Designing a minibinder for Rickettsia ribose-phosphate diphosphokinase

The starting design is a helical minibinder of 87 residues that rests its first two helices against ribose-phosphate diphosphokinase from Rickettsia.

Target sequence, possibly one domain of the enzyme: MKILAGSSNKLLASRLAIALNIKYIEPRITYFNDSEIKVEIQESFHNEDIIIVQSTSKPVNDRLIELFLLVDAAKKAGANRIILVMPYFGYARQDNINSQNIIPAKLIADFLEKLGVNHVITIDLHSDKIEKFFNIPVSKS

Starting binder sequence: EEESVEDALSRFQRRLRRASRRHPHRFDGGSGRLILLIMAIVFVLMLELAERRGSRASFREVRRMFDEALDNFDEEEERERRRRRRR

Folding the sequences together gives this model.
Amino acid sequence: MKILAGSSNKLLASRLAIALNIKYIEPRITYFNDSEIKVEIQESFHNEDIIIVQSTSKPVNDRLIELFLLVDAAKKAGANRIILVMPYFGYARQDNINSQNIIPAKLIADFLEKLGVNHVITIDLHSDKIEKFFNIPVSKS
Amino acid sequence: EEESVEDALSRFQRRLRRASRRHPHRFDGGSGRLILLIMAIVFVLMLELAERRGSRASFREVRRMFDEALDNFDEEEERERRRRRRR
């Protein structure tokens, strides 16, 4: 089991690694001139459970895209299960059907599941509806 | 008298290692490791929240709650182990 740190929560990720006595991994995260994010993981995760730590706070959209890339990179590195520690969920306020029948928070939850997240751990932020958007286990603190 | 998050993390790690050594079959299984993982994550998040609020009382209360939770977990594992030996 290893911790993969997103750029928004390195302190939390390192503290979890200490508490669990497991390896702390910083991916290489760089930006292209057009602000596209590049994510590289420098080691293999063959059948290991991976804990990704990423809060999707400001800037919310960049944090989300980074998270999606981290999940995909971890899967391609051979991760068995992916547990997402997401203290803040940036689209949680958009949890109601709008006039165009769109629920943005559910769309983000669907993307995370499709990418291969097996479990989400978050802080109670807005409403109980957020848990229902996930078909995978969600733990709130 | 100032206790740090790092001190609390080190104590929690020692408690976890001790429990894992005493009950290897429980913690080598997928469900047991997931439960310990969730406990550790909640512990760190609650300590950081208490630290951000600057409340020493909240910080000490979080530590005490999780020390008790780990004590109860160890006691339940000991009870089950003793039951299996007696049967």

On binder helix 2, L37, A40, I41, V44 and L45 cover a hydrophobic surface that includes L12, L16 and L20 on a target helix and I51, V85, I121 and I123 on target strands. Binder E48 and E51 form salt bridges with target R15. From helix 1, V5 and L9 lean on the same arginine, while Q13 meets target A19 and N21.

All structures and outcomes here are computed predictions, not laboratory observations. Each step alters the best design so far, called the incumbent.

Step 1. Would the E51Q variant be preferred over the incumbent for engaging the target? Result: No, the incumbent is predicted to bind far better and stays. Glutamine is about the size of glutamate but lacks the charge that pairs with target R15. The variant has no reliable placement on the target, which suggests that the salt bridge helps position the binder.

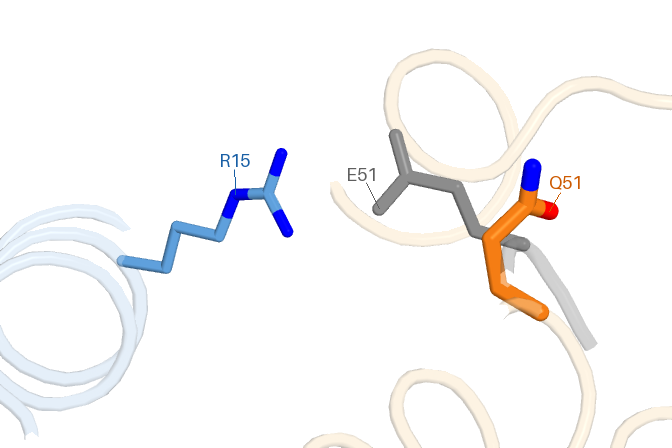
E51Q beside target R15, with the old side chain in gray, the new one in orange and the target residue in blue. These views use one predicted model apiece and draw its polar contacts as dashes; some don't hold up in repeat predictions, and the text doesn't count them.

Step 2. Is E51G positive, negative or null for predicted affinity? Result: Strongly negative, most likely, so it is dropped. Glycine removes the side chain that reaches target R15, and no clear binding mode emerges. The missing charge is a plausible cause, and glycine may also loosen helix 2.

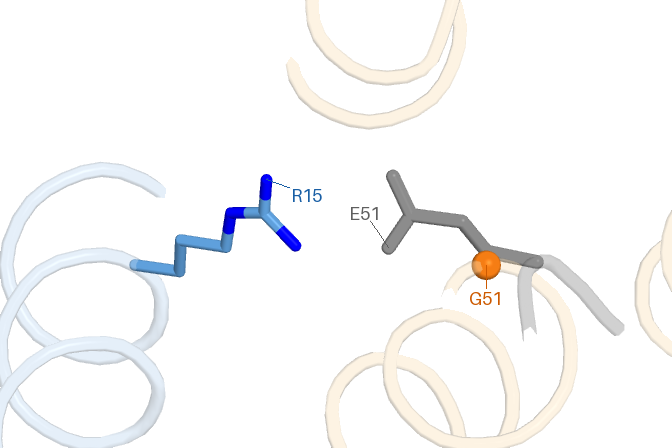
E51G beside target R15.

Step 3. Would V44Y hurt how this binder sticks to the target? Result: Yes, it is predicted to hurt badly, and valine stays. Binder V44 nestles among target L12, R15 and L16, whereas the tyrosine variant cannot be placed with confidence. A large ring probably needs more room than there is between these helices.

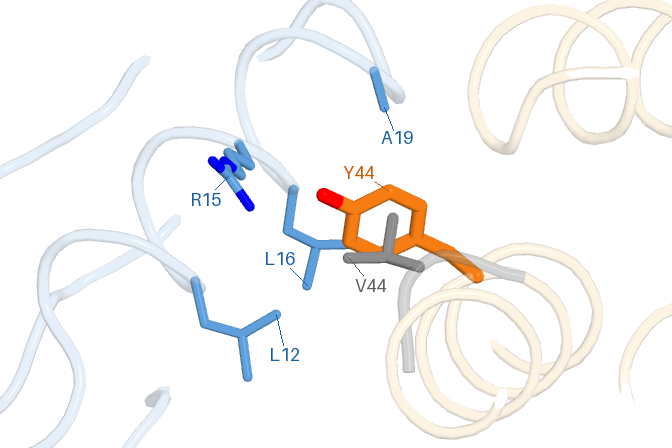
V44Y with target L12, R15, L16 and A19.

Step 4. Does L9M damage binding to the target? Result: It does; modelled binding suffers greatly, and the change is discarded. Binder L9 lies against target R15, but with methionine the arrangement of the complex becomes uncertain. Both side chains are hydrophobic, so leucine's branched, less flexible shape may be what matters.

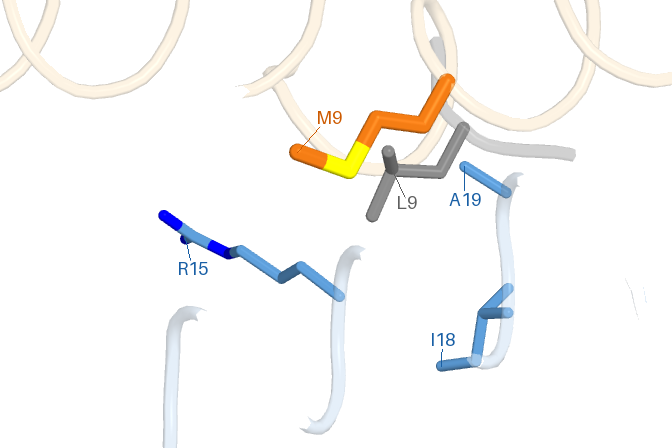
L9M with target R15, I18 and A19.

Step 5. Does the Q13N/L37Q/E48D variant outperform the incumbent in binding the target? Result: No, it is predicted to underperform and is not kept. The binder sits differently. Its shorter N13 loses the contacts with target A19 and N21. Polar Q37 reaches only target L20, where leucine also meets M1 and I51. Binder D48 keeps the salt bridge to target R15 but no longer packs against that residue or target L12. The thinner packing may explain the decline, though no single change can be blamed.

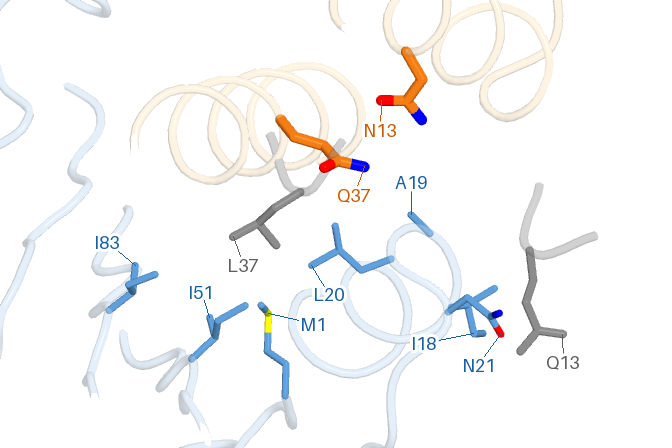
L37Q and Q13N with target M1, I18, A19, L20, N21, I51 and I83.

Step 6. Does R33K compromise recognition of the target? Result: No, predicted recognition improves, and the variant becomes the incumbent. Binder R33 only grazes target M1, and lysine keeps the positive charge without any lasting contact, so the local contacts do not explain the gain. In this new incumbent, binder L37 lies against target I51, I83 and I121.

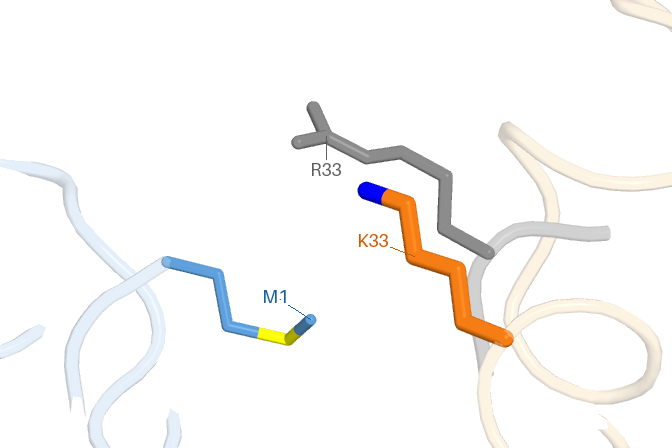
R33K near target M1.

Step 7. Would the L37A variant be preferred over the incumbent? Result: No, the two are predicted to bind about equally, so leucine stays. Alanine trades target I51, I83 and I121 for M1 and L20. Elsewhere, binder E6 gains a salt bridge to target R15, and binder L34 and I38 pick up target I83 and H119, respectively. Meanwhile binder L9 leaves target I18, binder F12 leaves target A19, and binder Q13 loses its hydrogen bond to the backbone of target I18. The gains and losses appear to cancel.

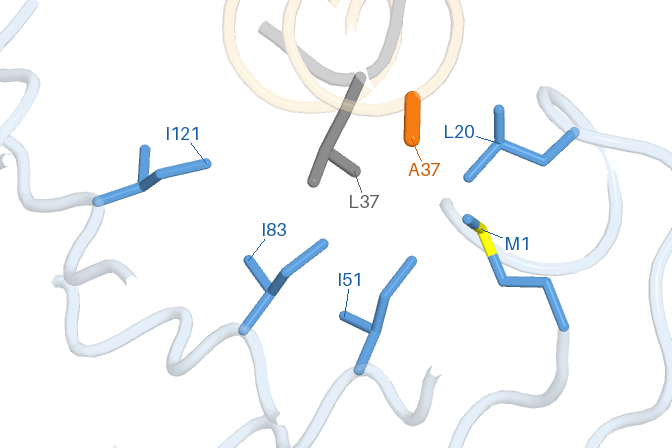
L37A with target M1, L20, I51, I83 and I121.

Step 8. Is F12L positive, negative or null for predicted affinity? Result: Negative, most likely, and phenylalanine stays. Both side chains rest on target A19, so no lost partner accounts for the decline. The broad ring may simply cover that small residue more fully.

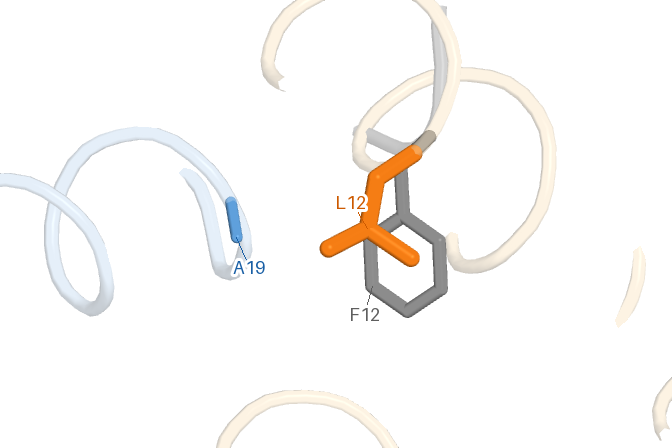
F12L beside target A19.

Step 9. Would L9Q hurt the binder's hold on the target? Result: Yes, it is expected to hurt severely and is rejected. In the incumbent, binder L9 touches target R15 and I18, while the variant has no dependable pose. A polar amide probably suits neither isoleucine nor the hydrocarbon stem of arginine. Together with L9M, this suggests that both shape and hydrophobicity count here.

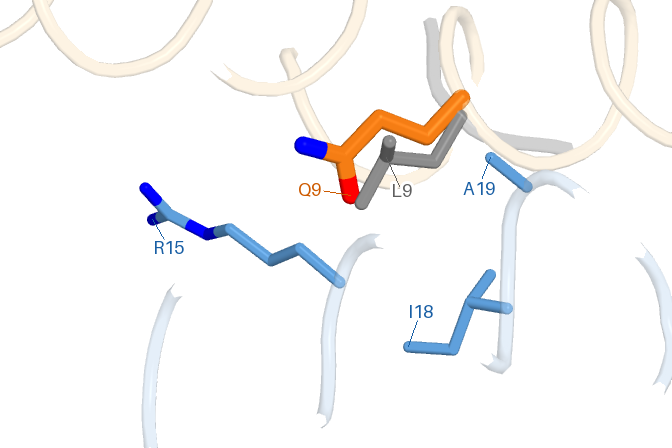
L9Q laid onto the incumbent's pose, with target R15, I18 and A19.

Step 10. Does L37F damage binding? Result: It does; computed binding suffers heavily, and the incumbent stands. Leucine fits against target I51, I83 and I121, but the phenylalanine variant finds no convincing fit. Since alanine is tolerated, the likely problem is too much rigid bulk against the target's strands.

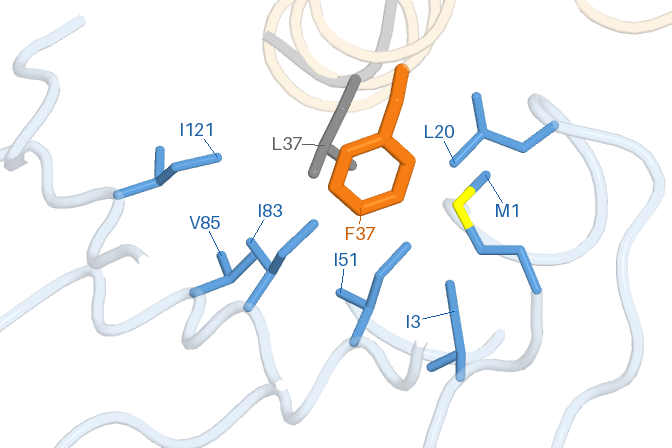
L37F laid onto the incumbent's pose, with target residues including L20, I51, I83 and I121.

Step 11. Is it fair to say that the E51L variant outperforms the incumbent? Result: No, it falls far short in predicted binding, and glutamate stays. Leucine cannot form the salt bridge to target R15, and the binder's position is left unresolved. Leucine favors helices, so the loss of charge, shared with glutamine and glycine, is the simplest explanation for all three results.

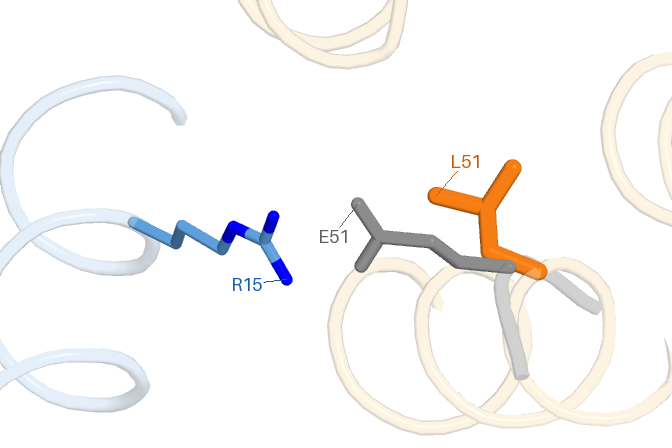
E51L laid onto the incumbent's pose, beside target R15.

Step 12. Does G30P compromise recognition of the target? Result: No, modelled recognition improves, and G30P joins R33K in the incumbent. Glycine and proline both merely brush target R81, so no new contact explains the gain. Proline restricts the backbone and may steady the early part of helix 2.

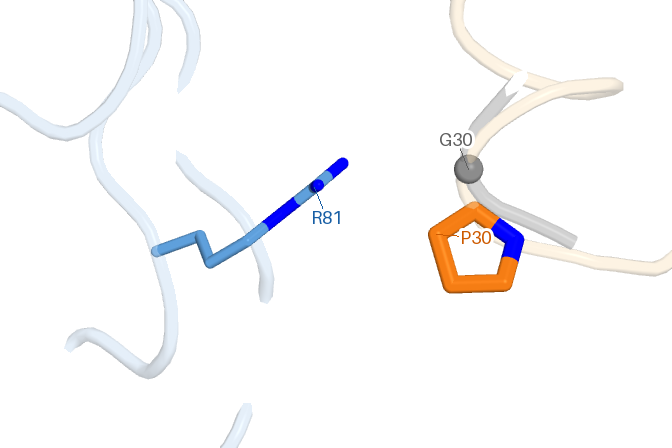
G30P near target R81.

Step 13. Would the L34A variant be preferred for engaging the target? Result: No, the incumbent is expected to bind far better and is retained. Binder L34 covers target H119 and I121, and with alanine no trustworthy pose is found. A methyl group is probably too short to reach that strand surface.

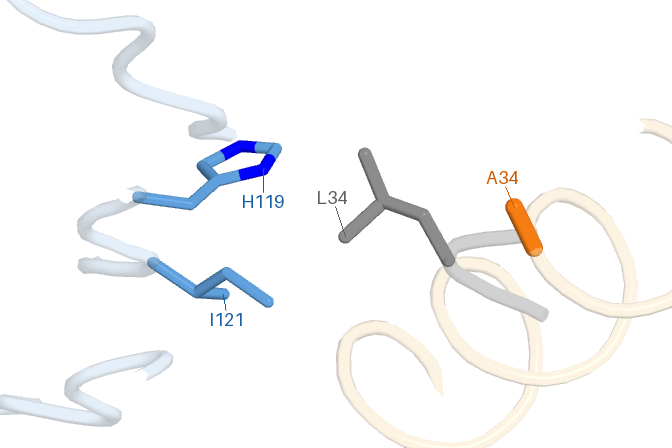
L34A with target H119 and I121.

Step 14. Is L36M/L37V/F43G positive, negative or null for predicted affinity? Result: Strongly negative, most likely, and none of the changes is kept. In the incumbent, binder L36 skims target L20, binder L37 meets target I51, I83 and I121, and binder F43 has no regular partner on the target. The variant lacks a well-defined placement. Valine may fit the strands poorly, or glycine may weaken helix 2, but the effects cannot be separated.

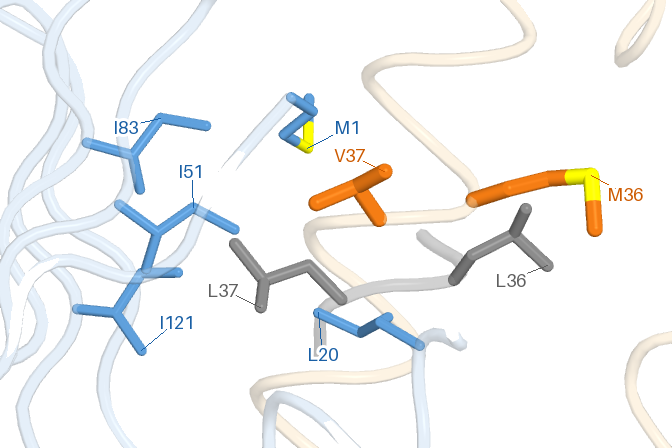
L37V and L36M with target M1, L20, I51, I83 and I121.

Step 15. Would I41A hurt how the binder sticks? Result: Yes, a large loss is predicted, so isoleucine stays. Binder I41 spans L16 on the target's helix and V85 and I121 on its strands. The alanine variant cannot be positioned reliably, presumably because it would leave a hollow in the middle of the interface.

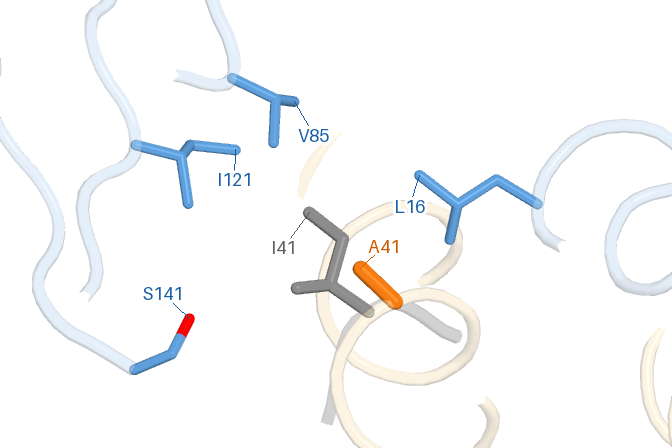
I41A laid onto the incumbent's pose, with target L16, V85, I121 and S141.

Step 16. Does I38V damage binding to the target? Result: It doesn't; predicted binding is about the same, and the incumbent remains. Isoleucine lightly touches target I121 and S139, and valine just as lightly touches target I121 and S141. There seems to be little packing to lose.

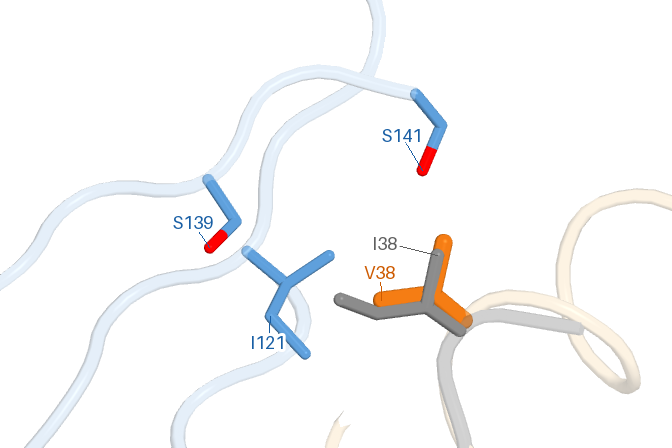
I38V with target I121, S139 and S141.

Step 17. Does the E6N/L9E/L37F variant outperform the incumbent? Result: No, its computed binding is far worse, and it is set aside. Binder E6 has no persistent target contact in the incumbent. However, L9E puts a charge where leucine meets target R15 and I18, and L37F adds bulk where leucine meets target I51, I83 and I121. No clear complex emerges. L37F alone is very harmful in step 10 and could be enough, though the other changes may contribute.

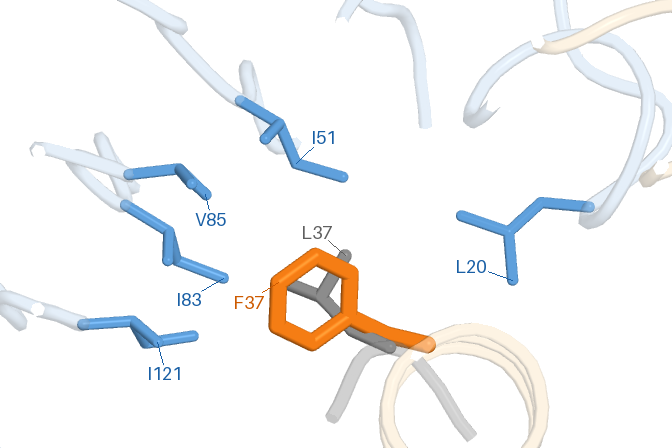
L37F laid onto the incumbent's pose, with target L20, I51, I83, V85 and I121.

Step 18. Does I38H/L45S/S58G compromise recognition? Result: No, predicted recognition improves, and all three changes are kept. Where isoleucine makes only glancing contact, binder H38 packs against target I121 and S139 and hydrogen bonds to target S139 and S141. Binder S45 gives up leucine's packing on target L12 and I123 and just grazes the latter. Position 58, on binder helix 3, has no consistent target contact before or after. Elsewhere, binder I41 gains target I123 and S141, while binder L34 loses target H119. The new hydrogen bonds plausibly drive the gain, but no variant isolates I38H.

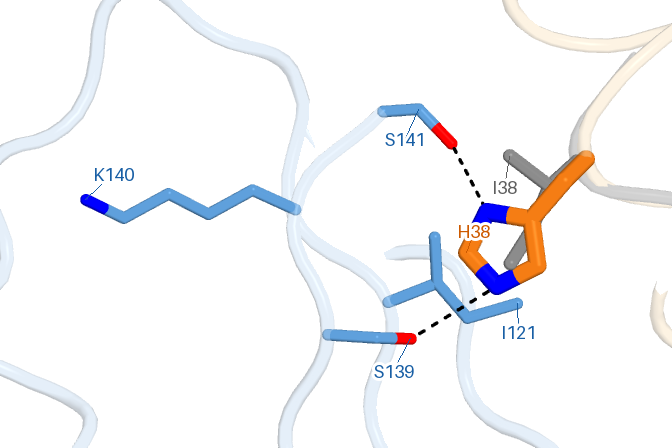
I38H with target I121, S139, K140 and S141.

The best design overall carries G30P/R33K/I38H/L45S/S58G. It is predicted to bind far better than the starting design, with a confidently modelled interface.

Final binder sequence: EEESVEDALSRFQRRLRRASRRHPHRFDGPSGKLILLHMAIVFVSMLELAERRGSRAGFREVRRMFDEALDNFDEEEERERRRRRRR

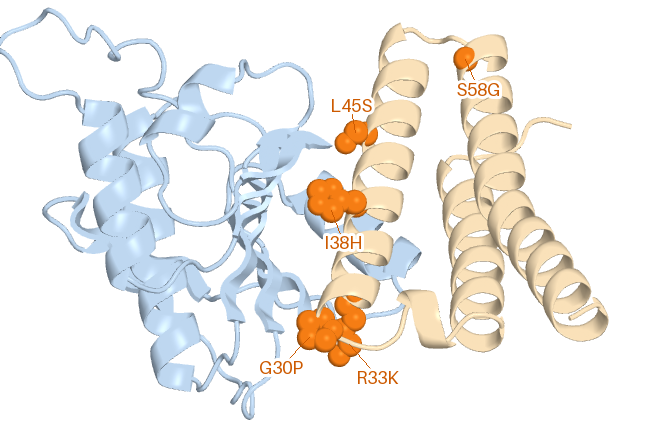
The whole final complex, with the target in pale blue, the binder in pale orange and the side chains that differ from the start as orange spheres.

For this target, the predictions favor a binder that surrounds target R15, with glutamates at binder positions 48 and 51 and hydrophobic packing from V5, L9 and V44. The evidence for charge is strongest at 51. On binder helix 1, they prefer leucine at 9 and phenylalanine at 12, with Q13 hydrogen bonding to the backbone of target I18.

Along binder helix 2, they favor aliphatic side chains of matching size: leucine at 34, isoleucine at 41, valine at 44, and leucine or alanine at 37. Histidine at 38 appears to suit the target's serines, at least alongside S45 and G58. Binder P30 and K33 are also favored despite making little or no contact. The changes to avoid, by these predictions, are removing the charge at 51, placing aromatic rings at 37 or 44, trimming 34 or 41 to alanine, and putting methionine or a polar side chain at 9.